Designing a nanobody against UPF0102 protein H0T91_12725

A surface that mixes positive charge with exposed hydrocarbon poses a chemical problem: a binder must cover the nonpolar parts without stranding polar groups away from water. The site considered here, on the UPF0102 protein H0T91_12725 from Actinomycetes, was of this kind, a helix bearing arginines, histidines and aliphatic residues beside a loop and a strand. All structures and outcomes below came from a structural model, and remain plausible but untested predictions.

Target sequence: MADGGTGRVGRGADGYVPGPHRPGRQEVGALGEDLAVAELEQQGMEILARNWRCKMGEIDIVALEAAGERRTLVFCEVKCRTGLAFGLPLESITHAKLRKLRHLAAHWLVTQQVHAQDIRLDAIGVVMLPGEPPALTHVRGIG

Starting nanobody (VHH): DVQLVESGGGLVQPGGSLRLSCAASESISNFIKMAWYRQGPGEQRELVAVIFDDGTTYYADSVKGRFTISRDNAKNMVYLLMSNLRPEDTAVYYCNRLQRGPWGQGTQVTVSS

Backbone model:
Amino acid sequence: MADGGTGRVGRGADGYVPGPHRPGRQEVGALGEDLAVAELEQQGMEILARNWRCKMGEIDIVALEAAGERRTLVFCEVKCRTGLAFGLPLESITHAKLRKLRHLAAHWLVTQQVHAQDIRLDAIGVVMLPGEPPALTHVRGIG
Amino acid sequence: DVQLVESGGGLVQPGGSLRLSCAASESISNFIKMAWYRQGPGEQRELVAVIFDDGTTYYADSVKGRFTISRDNAKNMVYLLMSNLRPEDTAVYYCNRLQRGPWGQGTQVTVSS
């Protein structure tokens, strides 16, 4: 398996082999999230949580990004599409969804007490078209 | 370029109460969230409470039921009402916009028996 990645935004994930089989919606979502995790790890982030749930909802990924002594907690939303009928995956992130993610992050922070100097909300869009490698777009700082 | 100035700390006996204030140099109506942090001697800074612009609050387990964060947008003030204080609440308390430095001077709270 070739290591194709430096973790750069917009690159397809190495190791994914598209086939003629059309995966189900649940399988597509799980694969998209795995690709997002791999992308964040390739960028040097440590994954602290996946699919963290509370009464208000769910955070897809919580990661820790370190730059020298400065640590940033990254709360990441993953959106996956198998087609582009209604635009790119990240076009579906609304003001209401950003507000919900801010509340979920605050809840995570007061309960987990992981030390960091900064907090950032990110999004990763994953487009999986049949017969093509997955395409990822990582947007840092969505709100 | 918003200045946040903490005040209201002091020496208090265990079981006592204290209200901390955070004055902003400009309107806080535009701030989606405000927070109080604390740092005890030799400890890392701890997030204590968060308040959102819609009034929703979140508290660390260590202060739930004893501390109340509030905001007064008309006065550009954020408050932390601390009740039933304990020696472990001794710390410098900081007001912040939940993730951004720089940190102010803070206000010292000392709970001693």
């Amino acid at each position: 398996m070739a290591d194709g990645g430096t973790g750069r935004v917009g690159r397809g994930a190495d190791g994914y082999v598209p086939g003629p089989h059309r995966p189900g919606r649940q399988e597509v979502g799980a694969l998209g999230e795995d690709l997002a995790v791999a992308e964040l790890e390739q960028q040097g982030m440590e994954i602290l949580a996946r699919n963290w749930r509370c009464k208000m909802g769910e955070i897809d990924i919580v990661a820790l990004e370190a730059a020298g002594e400065r640590r940033t907690l990254v709360f990441c939303e993953v959106k996956c599409r198998t087609g582009l009928a209604f635009g790119l995956p990240l076009e579906s992130i609304t003001h209401a969804k950003l507000r919900k993610l801010r509340h979920l992050a605050a809840h995570w922070l007061v309960t987990q007490q992981v030390h960091a100097q900064d907090i950032r909300l990110d999004a990763i869009g994953v487009v999986m078209l049949p017969g093509e490698p997955p395409a990822l777009t990582h947007v840092r700082g969505i709100g | 370029d918003v200045q946040l100035v903490e005040s209201g700390g002091g020496l208090v006996q265990p079981g006592g109460s204290l209200r901390l204030s955070c004055a902003a140099s400009e309107s806080i109506s535009n701030f989606i969230k405000m927070a109080w942090y604390r740092q005890g001697p030799g400890e890392q800074r701890e997030l204590v409470a968060v308040i959102f612009d819609d009034g929703t609050t979140y508290y660390a387990d260590s202060v739930k039921g004893r501390f109340t964060i509030s905001r007064d947008n008309a006065k550009n003030m954020v408050y932390l009402l601390m009740s039933n204080l304990r020696p472990e609440d001794t710390a410098v308390y900081y007001c912040n916009r939940l993730q951004r430095g720089p940190w102010g001077q803070g206000t010292q709270v000392t709970v001693s028996s």

Residues are numbered sequentially along each chain, not by an antibody scheme. Every mutation was in the binder, and each variant was made from and compared with the baseline, the best design up to that point.

At the start, the binder's CDR2 loop lay along the target helix, with Ile32 of CDR1 beside it. The binder's framework residue Leu47 rested against target Leu109 and Val110 and made a backbone hydrogen bond to target Gln113, while CDR3 reached the target strand at Asp118 and Ile119.

1. Q99L+G101S, in CDR3, was predicted to favor binding. Binder Gln99 had only grazed target Gln117, whereas Leu99 settled against target Ala116 and Asp118. Position 101 made no lasting contact as glycine or serine. The leucine's added packing was the likelier explanation, although the mutations were not separated. Both entered the baseline.

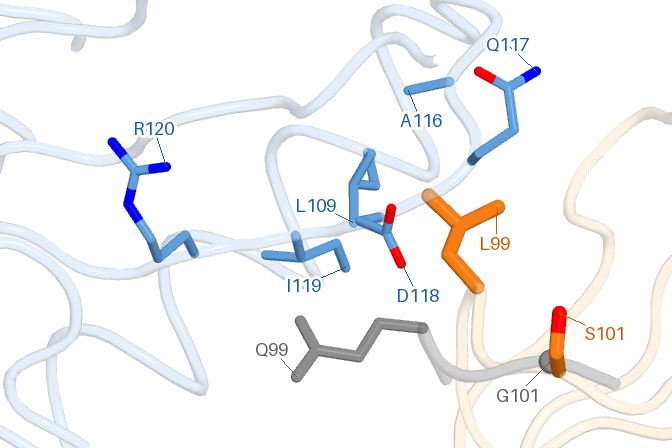
Q99L+G101S near target Ala116, Gln117, Asp118 and Ile119, with old side chains gray, new ones orange and target residues blue. These views use one predicted model apiece and draw its polar contacts as dashes; some don't hold up in repeat predictions, and the text doesn't count them.

2. Summary for F52Y: a large predicted setback. Phe52 of CDR2 had lain against target Arg102, His103 and Ala106, but with tyrosine the model could not place the binder reliably. The only addition was a hydroxyl group, which may have lacked room or a hydrogen-bonding partner against the helix.

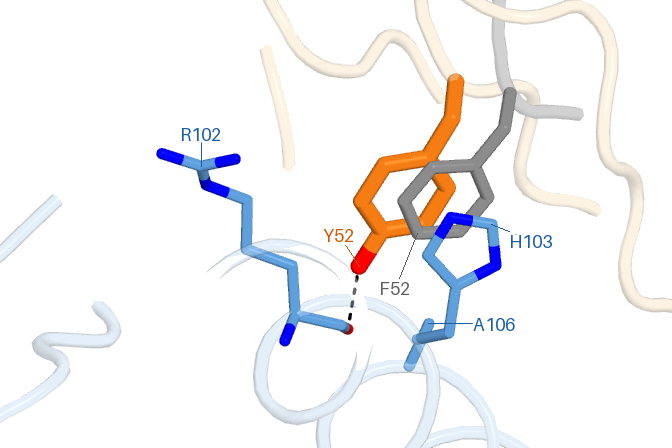
F52Y beside target Arg102, His103 and Ala106.

3. The F52N+D53W variant was predicted to engage the target far less strongly than the baseline, and had no dependable binding mode. It replaced the CDR2 phenyl ring with a small polar amide, and put a bulky indole where binder Asp53 had formed a salt bridge with target Arg99. Either mutation could have been responsible.

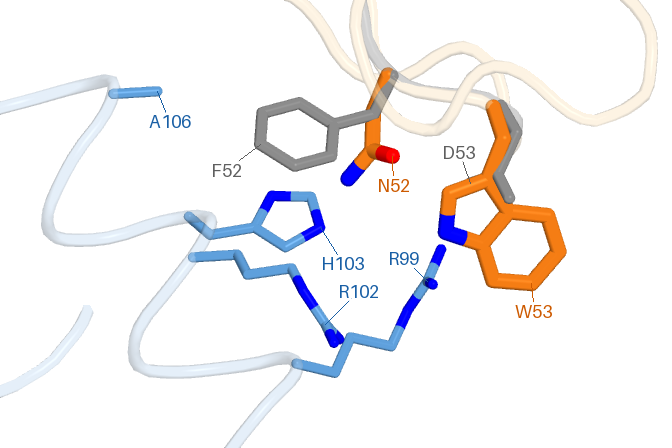
F52N+D53W laid onto the baseline pose, with target Arg99, Arg102, His103 and Ala106.

4. F52M+T56P, within CDR2, disfavored binding in the model. Met52 kept contact with target Arg102 and His103 but missed Ala106, while Pro56 touched target His103 as threonine had. Binder Asp54 gained a hydrogen bond to that histidine, without rescuing the variant. The lost packing or proline's restriction of the backbone might have accounted for the decline.

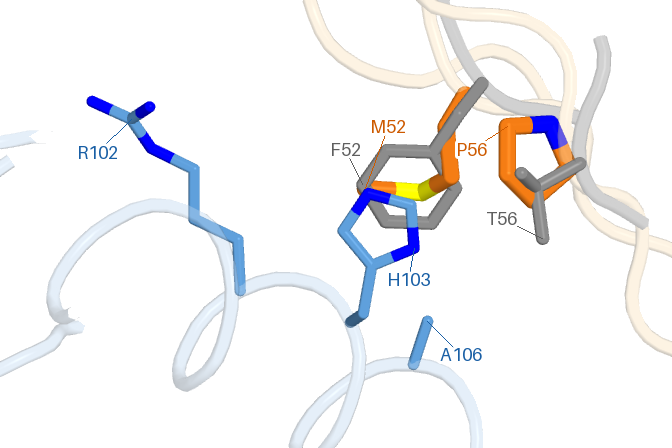
F52M+T56P beside target Arg102, His103 and Ala106.

5. Y58N+L99N amounted to a large predicted setback, with no trustworthy complex. Tyr58 of CDR2 had spanned target Met56, His103, Ala106, His107 and Val110, and had hydrogen-bonded to His103. Asparagine is too short to cover such a surface. The variant also gave up the CDR3 leucine beside target Ala116 and Asp118, so the cause could not be assigned to one position.

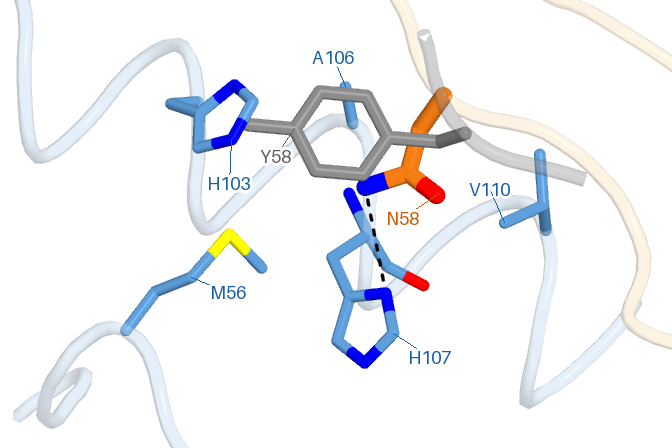
Y58N among target Met56, His103, Ala106, His107 and Val110.

6. The Y58R variant was expected to bind far more weakly than the baseline, and its placement was again uncertain. This isolated binder position 58. Arginine has length and can donate hydrogen bonds, but it probably could not replace a neutral aromatic ring against target His103, Ala106 and Val110. It also brought positive charge toward an already basic helix.

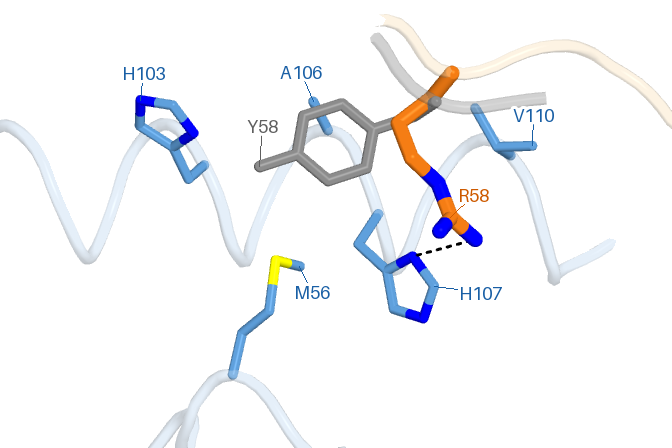
Y58R among target Met56, His103, Ala106, His107 and Val110.

7. I32V+D53E+D54L+L99P, spread across all three CDRs, strongly disfavored predicted binding. No reliable arrangement emerged. The variant shortened the side chain facing target Arg102, lengthened one acidic partner of target Arg99 and removed the other, and put proline into CDR3 beside target Ala116 and Asp118. With so many disturbances, it revealed little about any one.

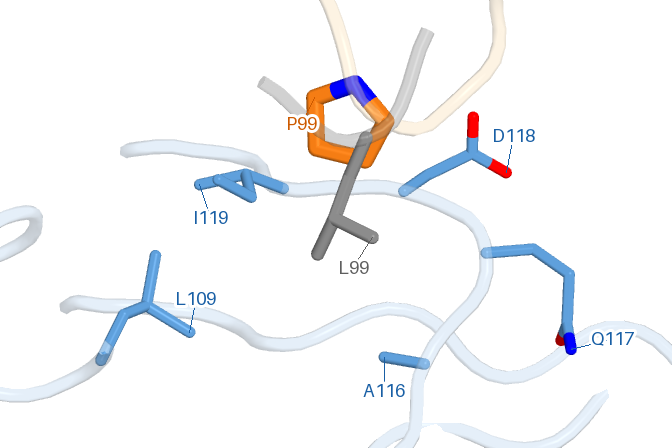
L99P laid onto the baseline pose, with target Leu109, Ala116, Asp118 and Ile119.

8. For I32K+V50I, the prediction was a setback. In CDR2, Ile50 pressed against target Ala106 and Val110, which valine had hardly reached. In CDR1, Lys32 kept contact with target Arg102 but set one positive charge beside another. Repulsion was a reasonable explanation, though crowding by the isoleucine could not be excluded.

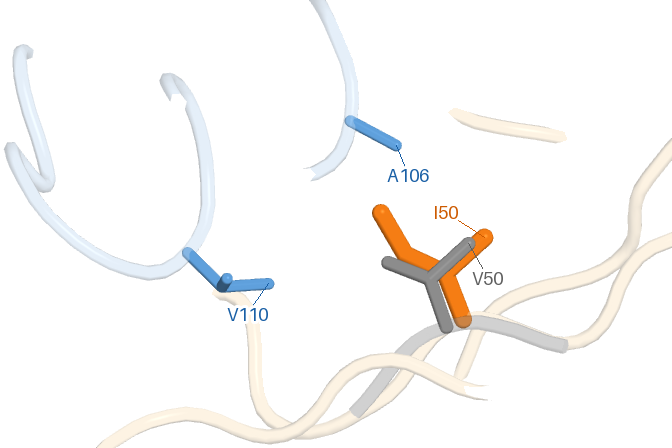
V50I facing target Ala106 and Val110.

9. The Y58W+L99I variant engaged the target far less strongly than the baseline in the model, which found no convincing way to seat it. Both mutations look conservative. However, tryptophan is larger than tyrosine and lacks its hydroxyl, which may have spoiled the fit around target His103. Isoleucine branches closer to the backbone than leucine and may have sat differently against target Ala116.

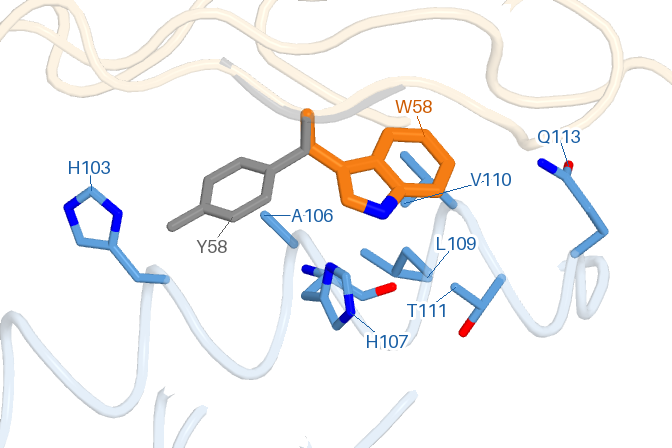
Y58W laid onto the baseline pose, with target His103, Ala106, His107 and Val110.

10. L99M, in CDR3, was computed to disfavor binding. Met99 retained the leucine's contacts with target Ala116 and Asp118 and also reached Gln117 and Ile119, so the contacts did not explain the result. Ordering a flexible methionine may have carried a cost. Touching more of the target did not guarantee a better design.

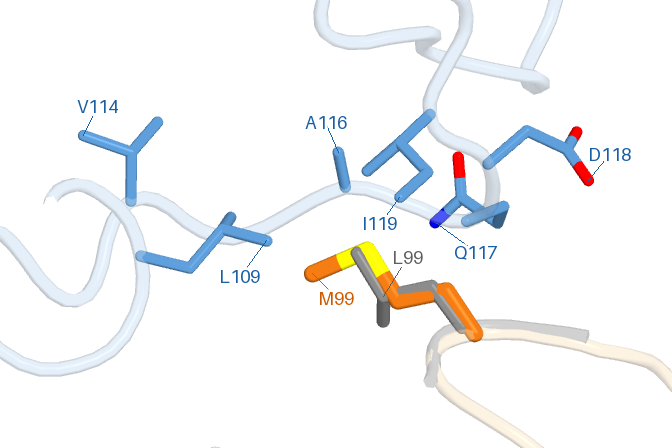
L99M beside target Ala116, Gln117, Asp118 and Ile119.

11. Summary for I32Y+D54Y+Y58H+L98Q: a large predicted setback, leaving the binder without a credible position. Tyrosines replaced the binder residues facing target Arg102 and Arg99, and a smaller ring replaced binder Tyr58. Polar glutamine took the place of CDR3 Leu98, which had lain against target Leu109 and Ile119. The outcome matched the earlier replacements of Tyr58, but could not be pinned on any single mutation.

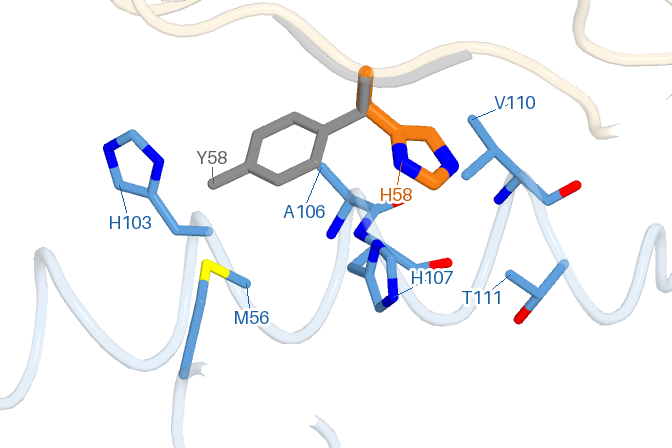
Y58H laid onto the baseline pose, with target Met56, His103, Ala106, His107 and Val110.

12. The I32E+K33E+F52M+T56I variant was predicted to engage the target more strongly than the baseline. In CDR1, Glu32 lay against target Arg102 and Glu33 brushed it, where Lys33 had made no stable contact. Neither formed a salt bridge, although the shift toward negative charge plausibly suited the basic helix. In CDR2, Met52 covered target Arg102, His103 and Ala106, Ile56 rested on His103, and Asp54 gained a hydrogen bond to that histidine. Methionine, unsuccessful alongside proline in variant 4, was thus acceptable in different company. No mutation could be credited alone, and all four were carried into the new baseline.

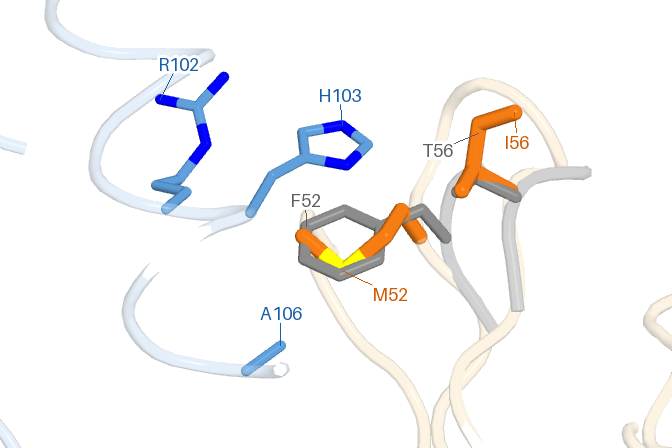
F52M+T56I beside target Arg102, His103 and Ala106.

13. D54N+L98F+L99T+S101G disfavored binding in the model, and the binder shifted its pose. In CDR2, Asn54 lost the aspartate's salt bridge to target Arg99 and hydrogen bond to His103. In CDR3, Phe98 added target Ala105 to the leucine's contacts, but Thr99 let go of target Ala116 and Asp118, keeping only Ile119. Gly101 lost serine's faint contact with target Arg70. The losses apparently outweighed any benefit from the larger ring.

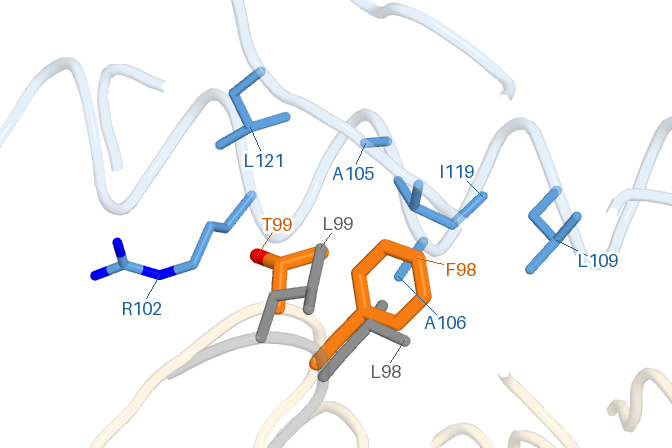
L98F+L99T, with the old binder laid onto the new pose, near target Ala105, Ala106, Leu109 and Ile119.

14. V50F came out as a large predicted setback. Val50 of CDR2 had only skimmed target Ala106 and Val110. Phenylalanine contacted both, along with Leu109, but the binder adopted a different pose. The ring was probably too large for the space and displaced the surrounding interface.

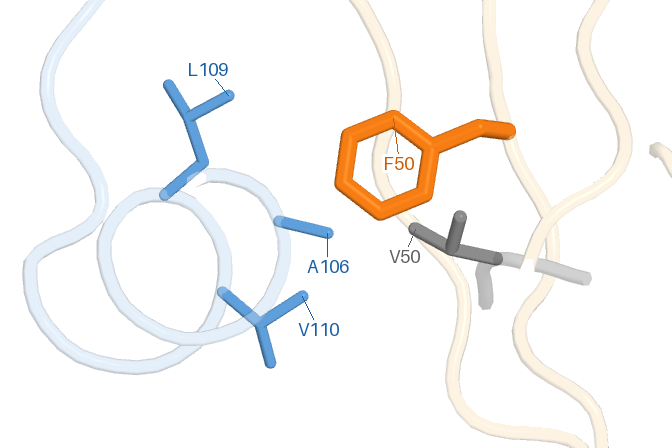
V50F facing target Ala106, Leu109 and Val110.

15. The R100Q variant was expected to bind less strongly than the baseline. Arg100 of CDR3, initially salt-bridged to target Asp118, now only lightly touched Gln117 and Asp118, and glutamine kept just the Gln117 contact. A new salt bridge between binder Glu32 and target Arg102 did not compensate. Attraction between the arginine and the aspartate may have mattered even without close pairing.

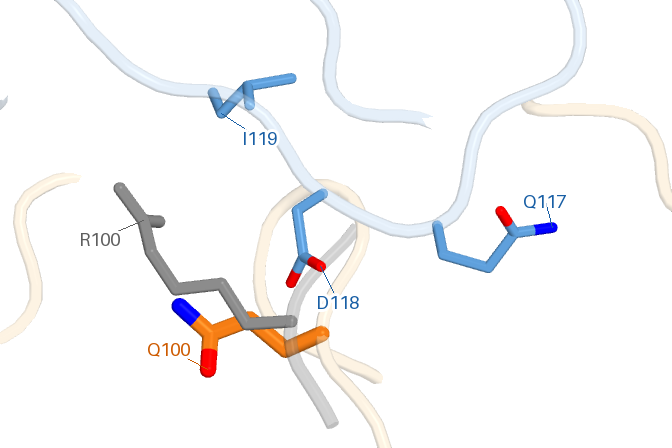
R100Q near target Gln117, Asp118 and Ile119.

16. L98S, within CDR3, was predicted to disfavor binding. Leu98 had covered a nonpolar patch formed by target Ala106, Leu109 and Ile119, whereas serine scarcely reached Ile119. This single mutation suggested that the position needed enough hydrocarbon to span the target's helix and strand.

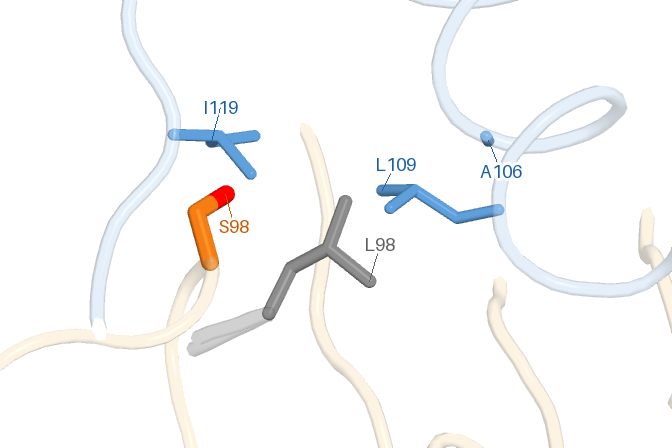
L98S facing target Ala106, Leu109 and Ile119.

17. Summary for D53Y: a neutral change in predicted binding. Tyr53 of CDR2 made no persistent contact, and both binder Asp53 and Asp54 lost their salt bridges to target Arg99. These bridges apparently contributed little overall, as often happens when charged groups are also well solvated by water. The baseline kept its aspartate.

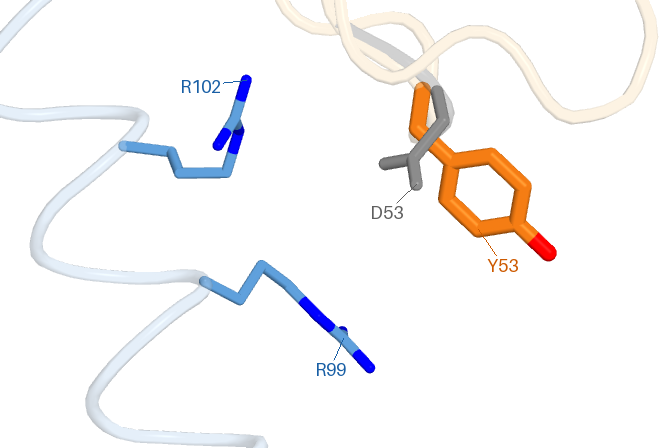
D53Y near target Arg99 and Arg102.

18. The E32Y variant was predicted to engage the target more strongly than the baseline. Glu32 of CDR1 had simply rested against target Arg102, while Tyr32 both lay against it and hydrogen-bonded to it. Tyrosine offers arginine a broad surface and a polar partner together, which here seemed more useful than opposite charge. The tyrosine was kept, and its presence in variant 11 showed how a favorable residue can be hidden by accompanying mutations.

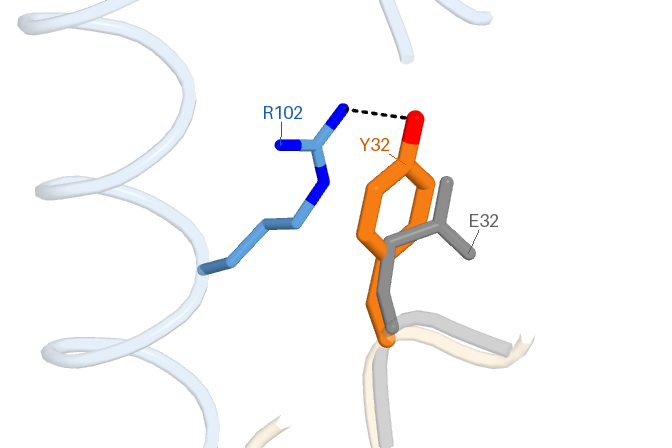
E32Y beside target Arg102.

The best design overall was variant 18, carrying I32Y+K33E+F52M+T56I+Q99L+G101S relative to the start. Its predicted binding was far better than that of the starting nanobody, and its interface was modelled with confidence.

Final sequence: DVQLVESGGGLVQPGGSLRLSCAASESISNFYEMAWYRQGPGEQRELVAVIMDDGITYYADSVKGRFTISRDNAKNMVYLLMSNLRPEDTAVYYCNRLLRSPWGQGTQVTVSS

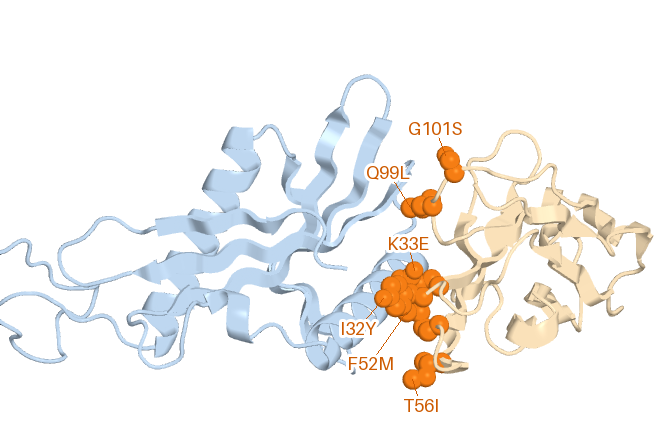
The final complex, with the target pale blue, the binder pale orange and side chains that differ from the start as orange spheres.

The predictions favored a binder that covered the target helix with closely fitting side chains. Tyr58 appeared central, spanning target Met56, His103, Ala106 and His107 and hydrogen-bonding to His103; every variant that replaced it fared far worse. Binder position 52 accepted nonpolar phenylalanine or methionine, with isoleucine at 56 accompanying the latter. At binder position 32, tyrosine was the preferred partner for target Arg102.

Toward the target's loop and strand, the predictions favored leucines at binder positions 98 and 99, covering target Leu109, Ala116 and Ile119, and arginine over glutamine at 100. Framework Leu47 kept its contacts but was never varied. Binder Asp53 and Asp54 complemented target Arg99, although those salt bridges appeared dispensable. The changes to avoid, by these predictions, were a hydroxyl on the ring at binder position 52, a bulky ring at 50, a small polar residue at 98, methionine at 99 and, less certainly, positive charge beside target Arg102.